# Mutating a nanobody against a Desulfarculaceae response regulatory domain

The target is a response regulatory domain-containing protein from Desulfarculaceae.

Target sequence: MTQPLILLVEDDEDIAALYGDVLTGEGMELVLCRSREQARNWLHRTQRRPDLVVLDVRLPDGNGLDLCCELGNMGLGQPHQPVLILSAHGDPRMPILCKQAGASEFMDKMEGLDKLLHNVHKLLP

Starting nanobody, numbered sequentially rather than by an antibody scheme: QVQLVESGGGLVQVGGSLRLSCVVSGSVKRLVFVGWYRQAPGKRREMVADILGSRGIYYAGSVKGRFTISRDNAKKTSYLQMNNVKPEDTGVYYCRLVLRPPYWGQGTQVTVSS

Computed backbone of the complex, before any changes:
């Protein structure tokens, strides 16, 4: 009965629409934020925590990994917030940076929609 | 069902140019993630160029500055403009569309002759 709630933080309109179609087609409820600030504002006001945050590293107002760190710091005395980091091609530092930021998993967006859904299902409670 | 058809391959002389096309048919709204890959005889398939959404374009180091990837969503077509081709550019070129399931074209042969 309970739909998983996904917070998608992604500023690219085409990517957000595609991921939105795929995730809602899997029976998930989606909230889209297009910046770190929008995500912070929504998280501050929401009465329901997202079951998963899907978070682009490159956002118009800065690095998404900073938000990931913030989510880890908000979890004192509470269950860990799962975060999936989305990256583009070719940054060899991304595995280390994602681990340092406390991300649950990361993937390259070109790895495909099957990989996206695999990671999402793995990280959902 | 979605189909991808590459065209525009053929023989080209070193230093010449060639334009590959990938036409996508079926129920596809937009080409959001598009990749061009190539495979030389005896080698693994390698990335040549990618489009990620509205703004992301990435090239393999070996083709940067010589090849240009583009996309026309009205025609559901991706293009790979190959300029100043070299013998190492010889191979079968595939377009890839990132959907569920992922789709590949059948490939188009490019042969660079000296």
């Amino acid at each position: 009965m309970t739909q998983p709630l996904i917070l998608l933080v992604e500023d690219d309109e085409d990517i957000a629409a595609l991921y939105g179609d795929v995730l809602t087609g899997e029976g998930m409820e989606l909230v889209l934020c297009r910046s770190r600030e929008q995500a912070r504002n929504w998280l501050h006001r929401t009465q329901r925590r997202p079951d998963l945050v899907v978070l682009d590293v490159r956002l118009p107002d800065g690095n998404g990994l900073d938000l990931c760190c913030e989510l880890g710091n908000m979890g004192l005395g509470q269950p860990h917030q799962p975060v999936l980091i989305l990256s583009a091609h070719g940054d060899p530092r991304m595995p280390i940076l994602c681990k340092q930021a406390g991300a649950s998993e990361f993937m390259d967006k070109m790895e495909g929609l099957d990989k996206l859904l695999h990671n999402v299902h793995k990280l959902l409670p | 069902q979605v189909q991808l058809v590459e065209s525009g391959g053929g023989l080209v002389q070193v230093g010449g140019s060639l334009r590959l096309s990938c036409v996508v048919s079926g129920s596809v709204k937009r080409l959001v993630f598009v990749g061009w890959y190539r495979q030389a005889p005896g080698k693994r398939r390698e990335m040549v160029a990618d489009i990620l959404g509205s703004r992301g374009i990435y090239y393999a180091g070996s083709v940067k500055g010589r090849f240009t990837i583009s996309r026309d969503n009205a025609k559901k077509t991706s293009y790979l403009q190959m300029n100043n081709v070299k013998p190492e550019d010889t191979g079968v070129y595939y377009c890839r569309l990132v959907l569920r399931p992922p789709y590949w074209g059948q490939g188009t042969q490019v042969t660079v002759s000296s």

All structures and binding effects here come from computation, not experiment.

1. In the nanobody's CDR2, Ser54 hydrogen-bonds to target Asp14 and, through backbone, to Asp12. Is p.Ser54Asn worth synthesizing for tighter binding? Prediction: No, it probably binds far worse. No reliable complex emerges, so the cause is uncertain, though asparagine's amide may fit poorly among these acidic residues. The starting design remains the baseline.

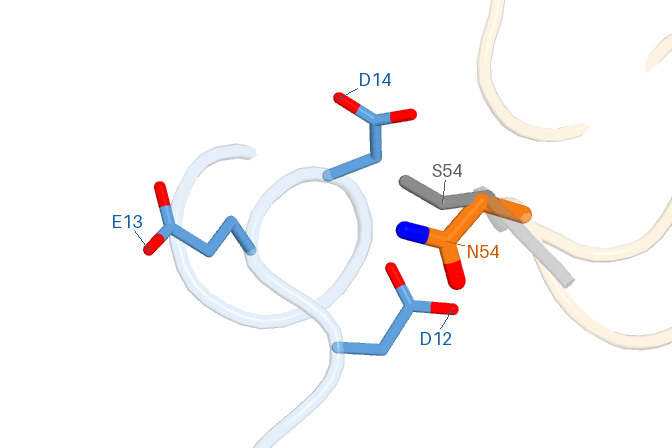
Close-up of p.Ser54Asn near target Asp12, Glu13 and Asp14, with the old side chain gray, the new one orange and target residues blue. In every panel, a dashed line is a polar contact in that particular model; a bond that most other predictions lack is treated as absent in the text.

2. Arg96 in CDR3 hydrogen-bonds to the backbone of target Met110. Does p.Arg96Val leave binding intact? Prediction: No, it severely impairs binding and is dropped. The nanobody finds no convincing placement. Short, branched valine may leave empty space that the long arginine filled.

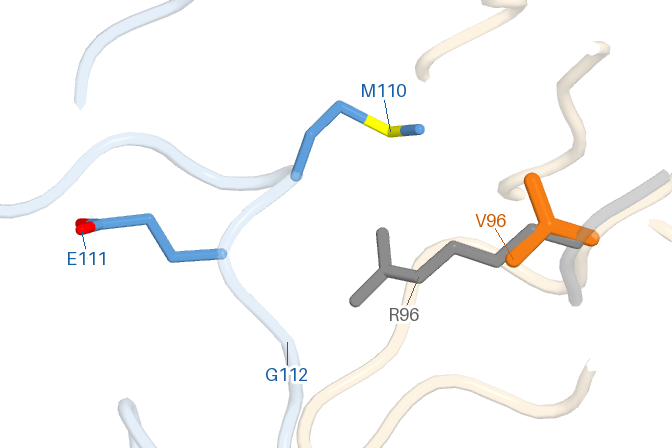
The p.Arg96Val variant laid onto the baseline's pose, near target Met110, Glu111 and Gly112.

3. Val32 in CDR1 rests against Asp14, Ile15 and Leu18 on a target helix. Would p.Val32Ile make binding worse or better? Prediction: Much worse, so valine stays. The modelled complex is too uncertain to interpret, but the site may be too snug for one extra carbon.

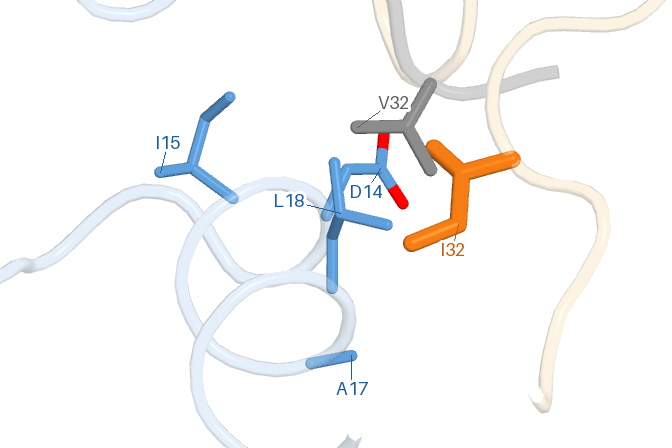
Position 32 in p.Val32Ile, beside target Asp14, Ile15 and Leu18.

4. Leu52 in CDR2 lies against target Ala88, Lys109 and Met110. After p.Leu52Tyr, does the binder attach better than before? Prediction: Yes, it attaches better, and this design becomes the baseline. Tyr52 contacts Ala88 and His89, and binder Ser54 gains a hydrogen bond to Asp12. Binder Met47 leaves His89, and Val98 leaves Met110. A flat aromatic ring plausibly suits the histidine-bearing loop better than leucine does.

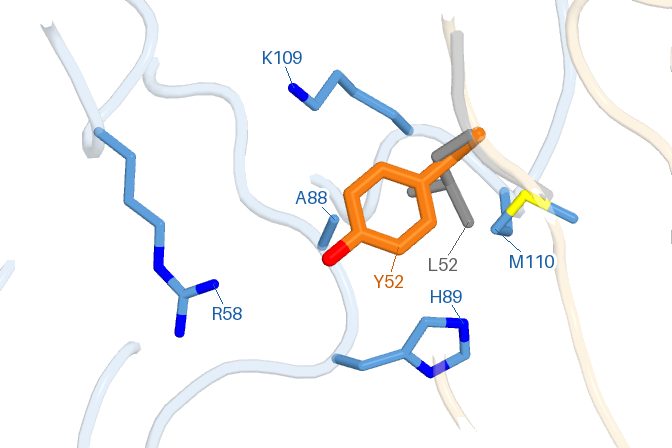
Close-up of p.Leu52Tyr with target Ala88, His89, Lys109 and Met110.

5. Arg100 in CDR3 forms salt bridges with target Glu26 and Asp114 and touches Leu113 and Leu117. If we swap in p.Arg100Tyr, does the binder hold on any differently? Prediction: Yes, its hold weakens, so arginine is kept. Tyrosine contacts both leucines and Asp114 but forms neither salt bridge, suggesting that positive charge matters here.

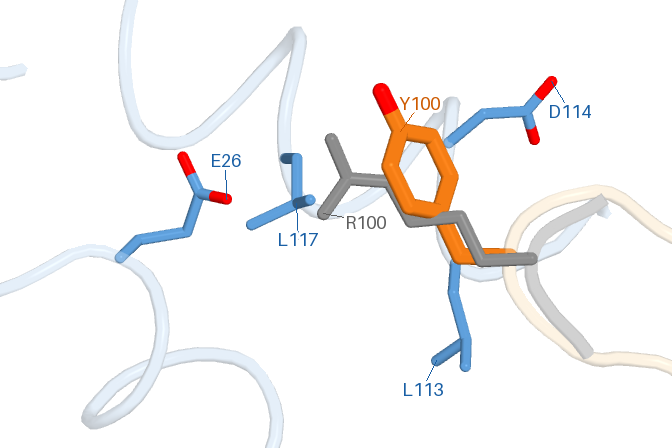
Position 100 in p.Arg100Tyr, among target Glu26, Leu113, Asp114 and Leu117.

6. Tyr58 in CDR2 leans on target His89. Is p.Tyr58Ala worth making if the goal is tighter binding? Prediction: Probably not; binding looks unchanged, and the baseline stands. Even alanine touches His89, so the tyrosine ring seems to contribute little.

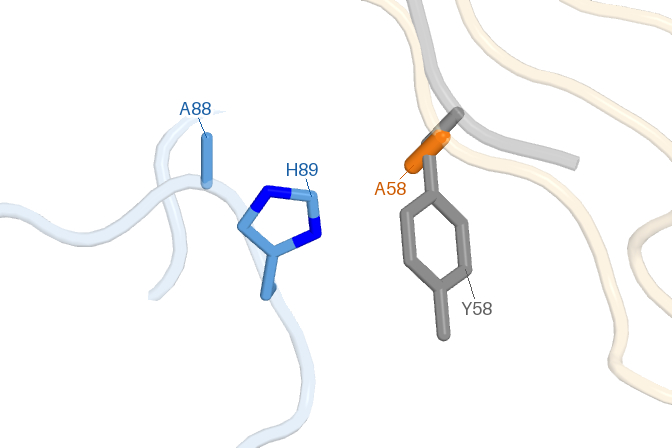
Close-up of p.Tyr58Ala beside target Ala88 and His89.

7. Phe33 in CDR1 nestles among target Ile15, Leu18, Tyr19, Lys109 and Met110. Does p.Phe33Trp leave binding intact? Prediction: No, it impairs binding and is set aside. Tryptophan trades Ile15 and Tyr19 for Gly112 and Leu113. Binder Tyr52 picks up Ile15, Tyr19 and Lys109, but Val32 loses Leu18 and Asp50 loses its hydrogen bond and packing with His89. The larger ring appears to unsettle a well-fitted interface.

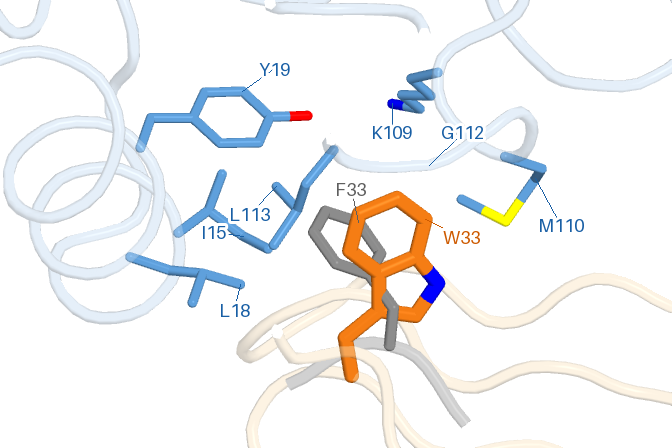
Position 33 in p.Phe33Trp, with target Ile15, Leu18, Tyr19, Lys109, Met110 and Leu113.

8. Asp50 in CDR2 hydrogen-bonds to target His89 and packs against it and Met110. Hypothetically, would p.Asp50Tyr make the binder worse or better? Prediction: Worse, so aspartate stays. Tyr50 keeps only Met110. Binder Met47 and Tyr58 now reach Met110 while Phe33 loses it, and Tyr52 shifts from His89 to Lys109. The likely costs are the missing hydrogen bond and the rearrangement around a bulky ring.

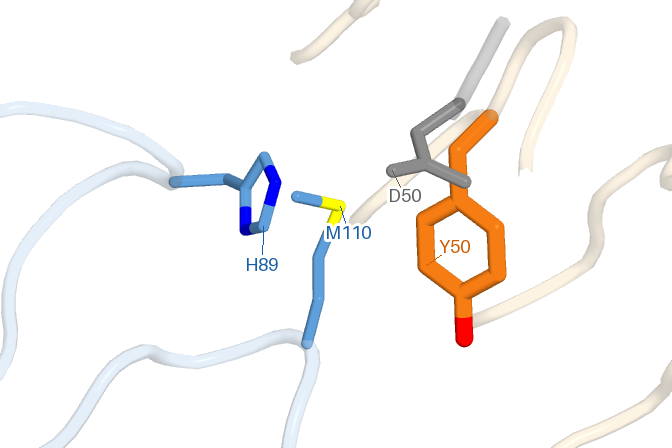
Close-up of p.Asp50Tyr with target His89 and Met110.

9. Binder Val32 still sits against target Asp14, Ile15 and Leu18. Does p.Val32Ser help the binder attach? Prediction: No, it attaches far less well and is discarded. Serine only grazes Asp14, and binder Tyr52 moves from His89 toward Lys109 and Met110. Together with the isoleucine result, this suggests a site that needs both valine's hydrophobicity and its size.

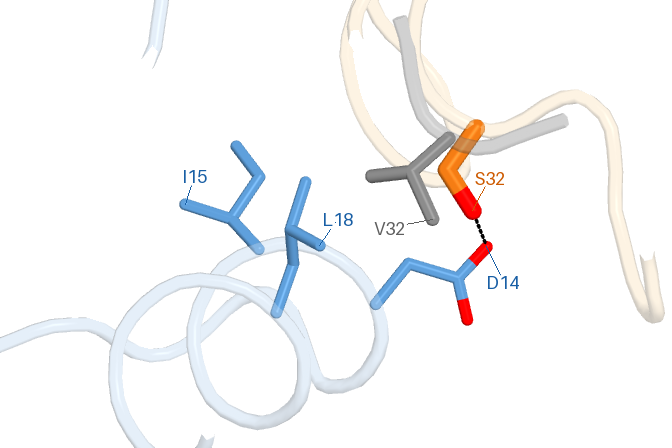
Position 32 in p.Val32Ser, facing target Asp14, Ile15 and Leu18.

10. Gly53 in CDR2 just brushes target Asp12, Asp14 and Ile15. With p.Gly53Phe swapped in, does the binder's hold change? Prediction: Yes, it loses hold badly, so glycine is retained. No trustworthy binding arrangement is found. The loop may pass too close to the target to admit a ring.

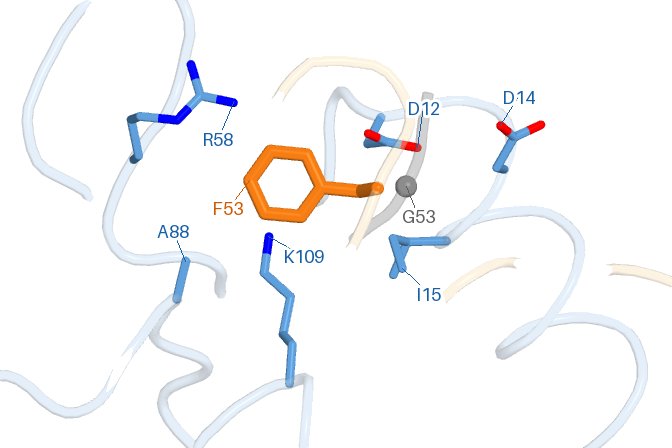
Close-up of p.Gly53Phe near target Asp12, Asp14, Ile15 and Lys109.

11. Methionine is a more flexible replacement for the same glycine, beside target Asp12, Asp14 and Ile15. Is p.Gly53Met worth synthesizing? Prediction: No, it probably binds far worse, and the baseline is unchanged. Again the complex is poorly defined. Both results fit either a lack of room or a loop shape that depends on glycine's backbone freedom.

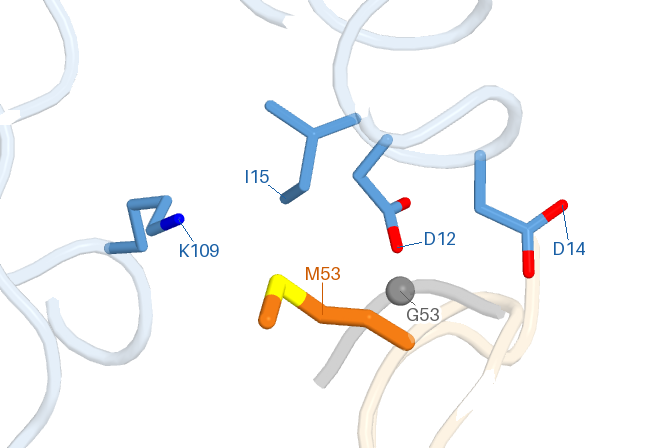
Position 53 in p.Gly53Met, near target Asp12, Asp14, Ile15 and Lys109.

12. Binder Tyr58 has His89 as its only target partner. Does p.Tyr58Trp leave binding intact? Prediction: Yes, essentially untouched, and tyrosine stays. Tryptophan makes the same contact. With alanine also tolerated, side-chain size seems unimportant here.

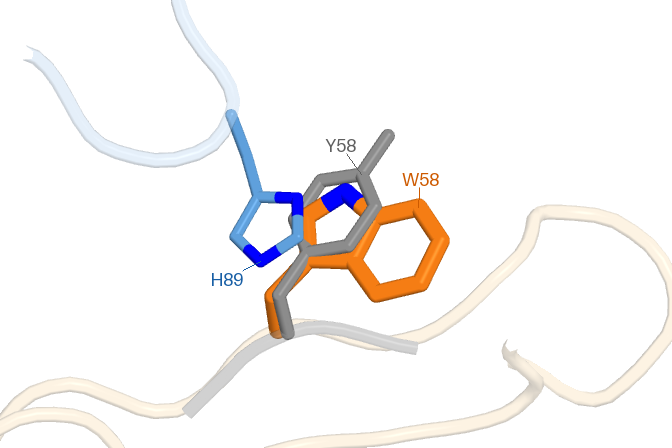
Close-up of p.Tyr58Trp beside target His89.

13. The mutation p.Phe33Tyr adds a hydroxyl to the ring that contacts target Ile15, Leu18, Tyr19, Lys109 and Met110. Would binding be worse or better? Prediction: Worse, so phenylalanine is kept. Tyrosine retains every partner and adds a hydrogen bond to Tyr19, so the contacts do not explain the loss. Perhaps this largely hydrophobic pocket resists extra bulk or polarity, both of which tryptophan also brings.

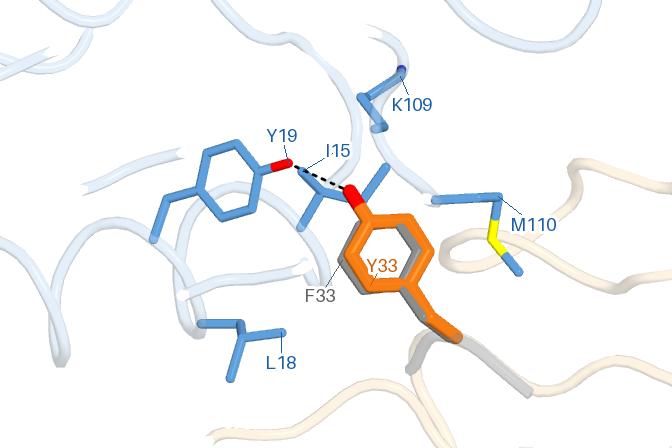
Position 33 in p.Phe33Tyr, among target Ile15, Leu18, Tyr19, Lys109 and Met110.

14. Leu99 in CDR3 makes only glancing contact with target Leu113. After p.Leu99Tyr, does the binder attach better? Prediction: Yes, it does, and the mutation joins the baseline. Tyr99 reaches target Leu18, probably extending the hydrophobic patch that binder Val32 and Phe33 already cover. The gain comes even though binder Arg100 gives up its salt bridge with Asp114.

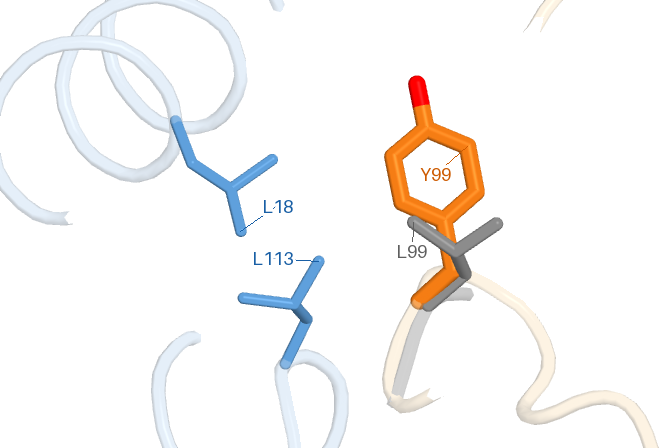
Close-up of p.Leu99Tyr with target Leu18 and Leu113.

15. Pro102 in CDR3 scarcely meets target Asp114. If we swap in p.Pro102Ser, does the binder hold on any differently? Prediction: Yes, it holds on better, giving a new baseline. Ser102 has no consistent target partner, so contacts cannot account for the gain. Removing proline's rigid ring might let the loop settle more comfortably.

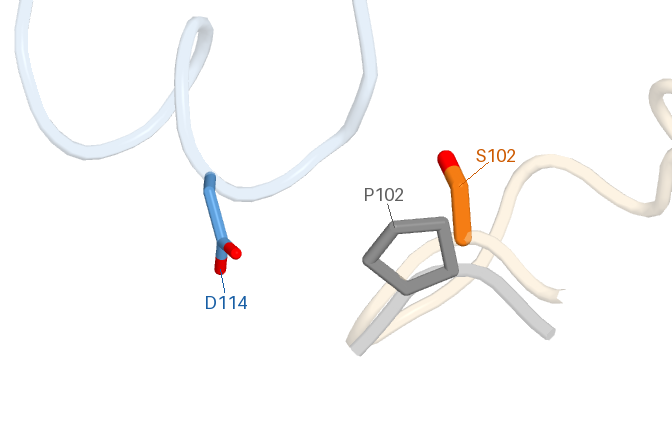
Position 102 in p.Pro102Ser, near target Asp114.

16. Binder Arg96 still hydrogen-bonds to the backbone of target Met110. Is p.Arg96Met worth making for tighter binding? Prediction: Probably not; binding looks about the same, and arginine stays. Methionine loses the hydrogen bond and only skims Met110. A long, unbranched shape may therefore matter more than that bond, although valine was tried on an earlier baseline.

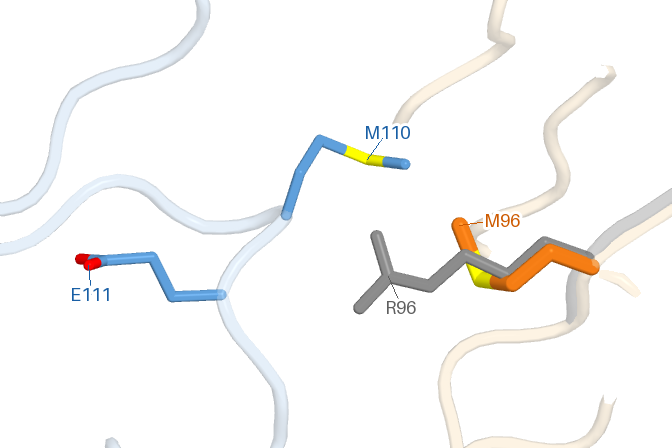
Close-up of p.Arg96Met beside target Met110 and Glu111.

17. Binder Tyr52 rests on target Ala88 and His89. Does removing its hydroxyl with p.Tyr52Phe leave binding intact? Prediction: Yes, virtually unchanged, so the baseline keeps tyrosine. Phenylalanine preserves both contacts, and binder Tyr99 additionally touches Leu113. This points to the ring, rather than the hydroxyl, as the advantage over leucine.

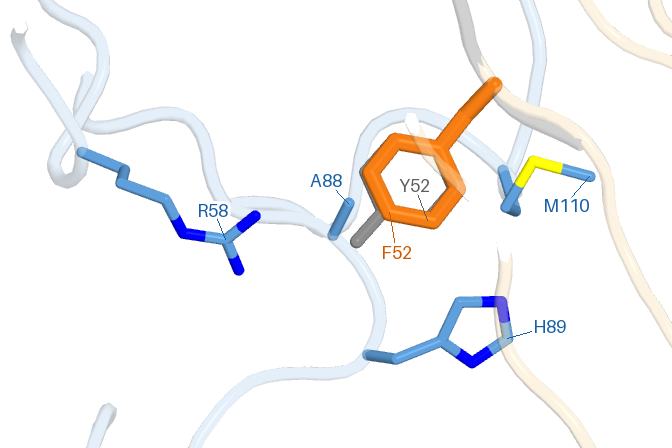
Position 52 in p.Tyr52Phe, with target Ala88, His89 and Met110.

18. Binder Ser54 now has side-chain and backbone hydrogen bonds to target Asp12 and lies against Asp14. Would p.Ser54Arg make binding worse or better? Prediction: Neither, and serine is retained. Arginine keeps the backbone bond and the Asp14 contact, and gains packing and a salt bridge with Glu13, perhaps offsetting the lost side-chain bond. Size alone is thus unlikely to explain asparagine's result on the starting design.

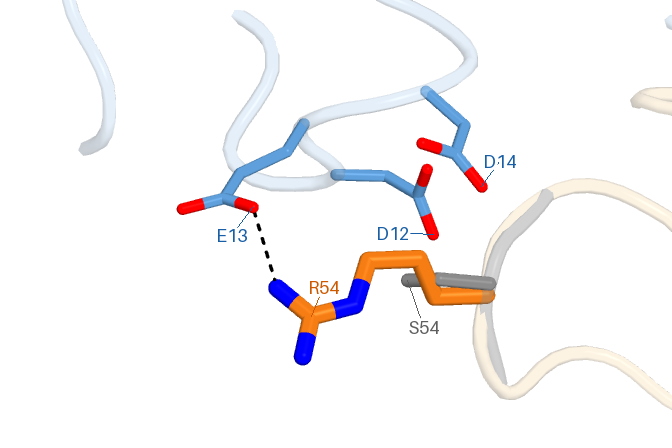
Close-up of p.Ser54Arg with target Asp12, Glu13 and Asp14.

The best design overall is design 15, carrying p.Leu52Tyr, p.Leu99Tyr and p.Pro102Ser. It is predicted to bind far better than the starting nanobody, with a confidently modelled interface.

Final sequence: QVQLVESGGGLVQVGGSLRLSCVVSGSVKRLVFVGWYRQAPGKRREMVADIYGSRGIYYAGSVKGRFTISRDNAKKTSYLQMNNVKPEDTGVYYCRLVYRPSYWGQGTQVTVSS

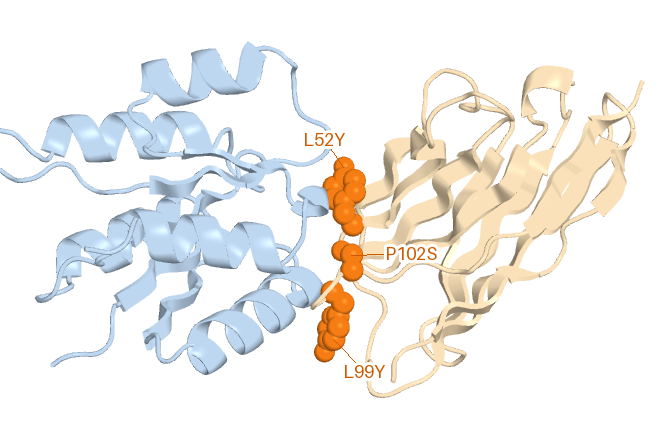
The whole final complex, with the target pale blue, the binder pale orange and side chains that differ from the start as orange spheres.

For this target, the predictions favor a closely fitted hydrophobic center: binder Val32 and Phe33 over target Ile15 and Leu18, extended by tyrosine at binder position 99. At the target's Ala88 and His89 loop, they favor an aromatic ring at position 52 and a hydrogen-bonding aspartate at 50. Position 100 does better with arginine, which pairs with target Glu26. Binder Arg30 and Arg55 form salt bridges with target Asp14 and Asp11, though neither was varied. Position 96 accepts long arginine or methionine, 54 accepts serine or arginine, 102 prefers serine to proline, and 58 is permissive.

The predictions argue against resizing Val32, enlarging Phe33, putting bulk in place of Gly53, replacing Asp50 or Arg100 with tyrosine, and using asparagine at 54 or valine at 96.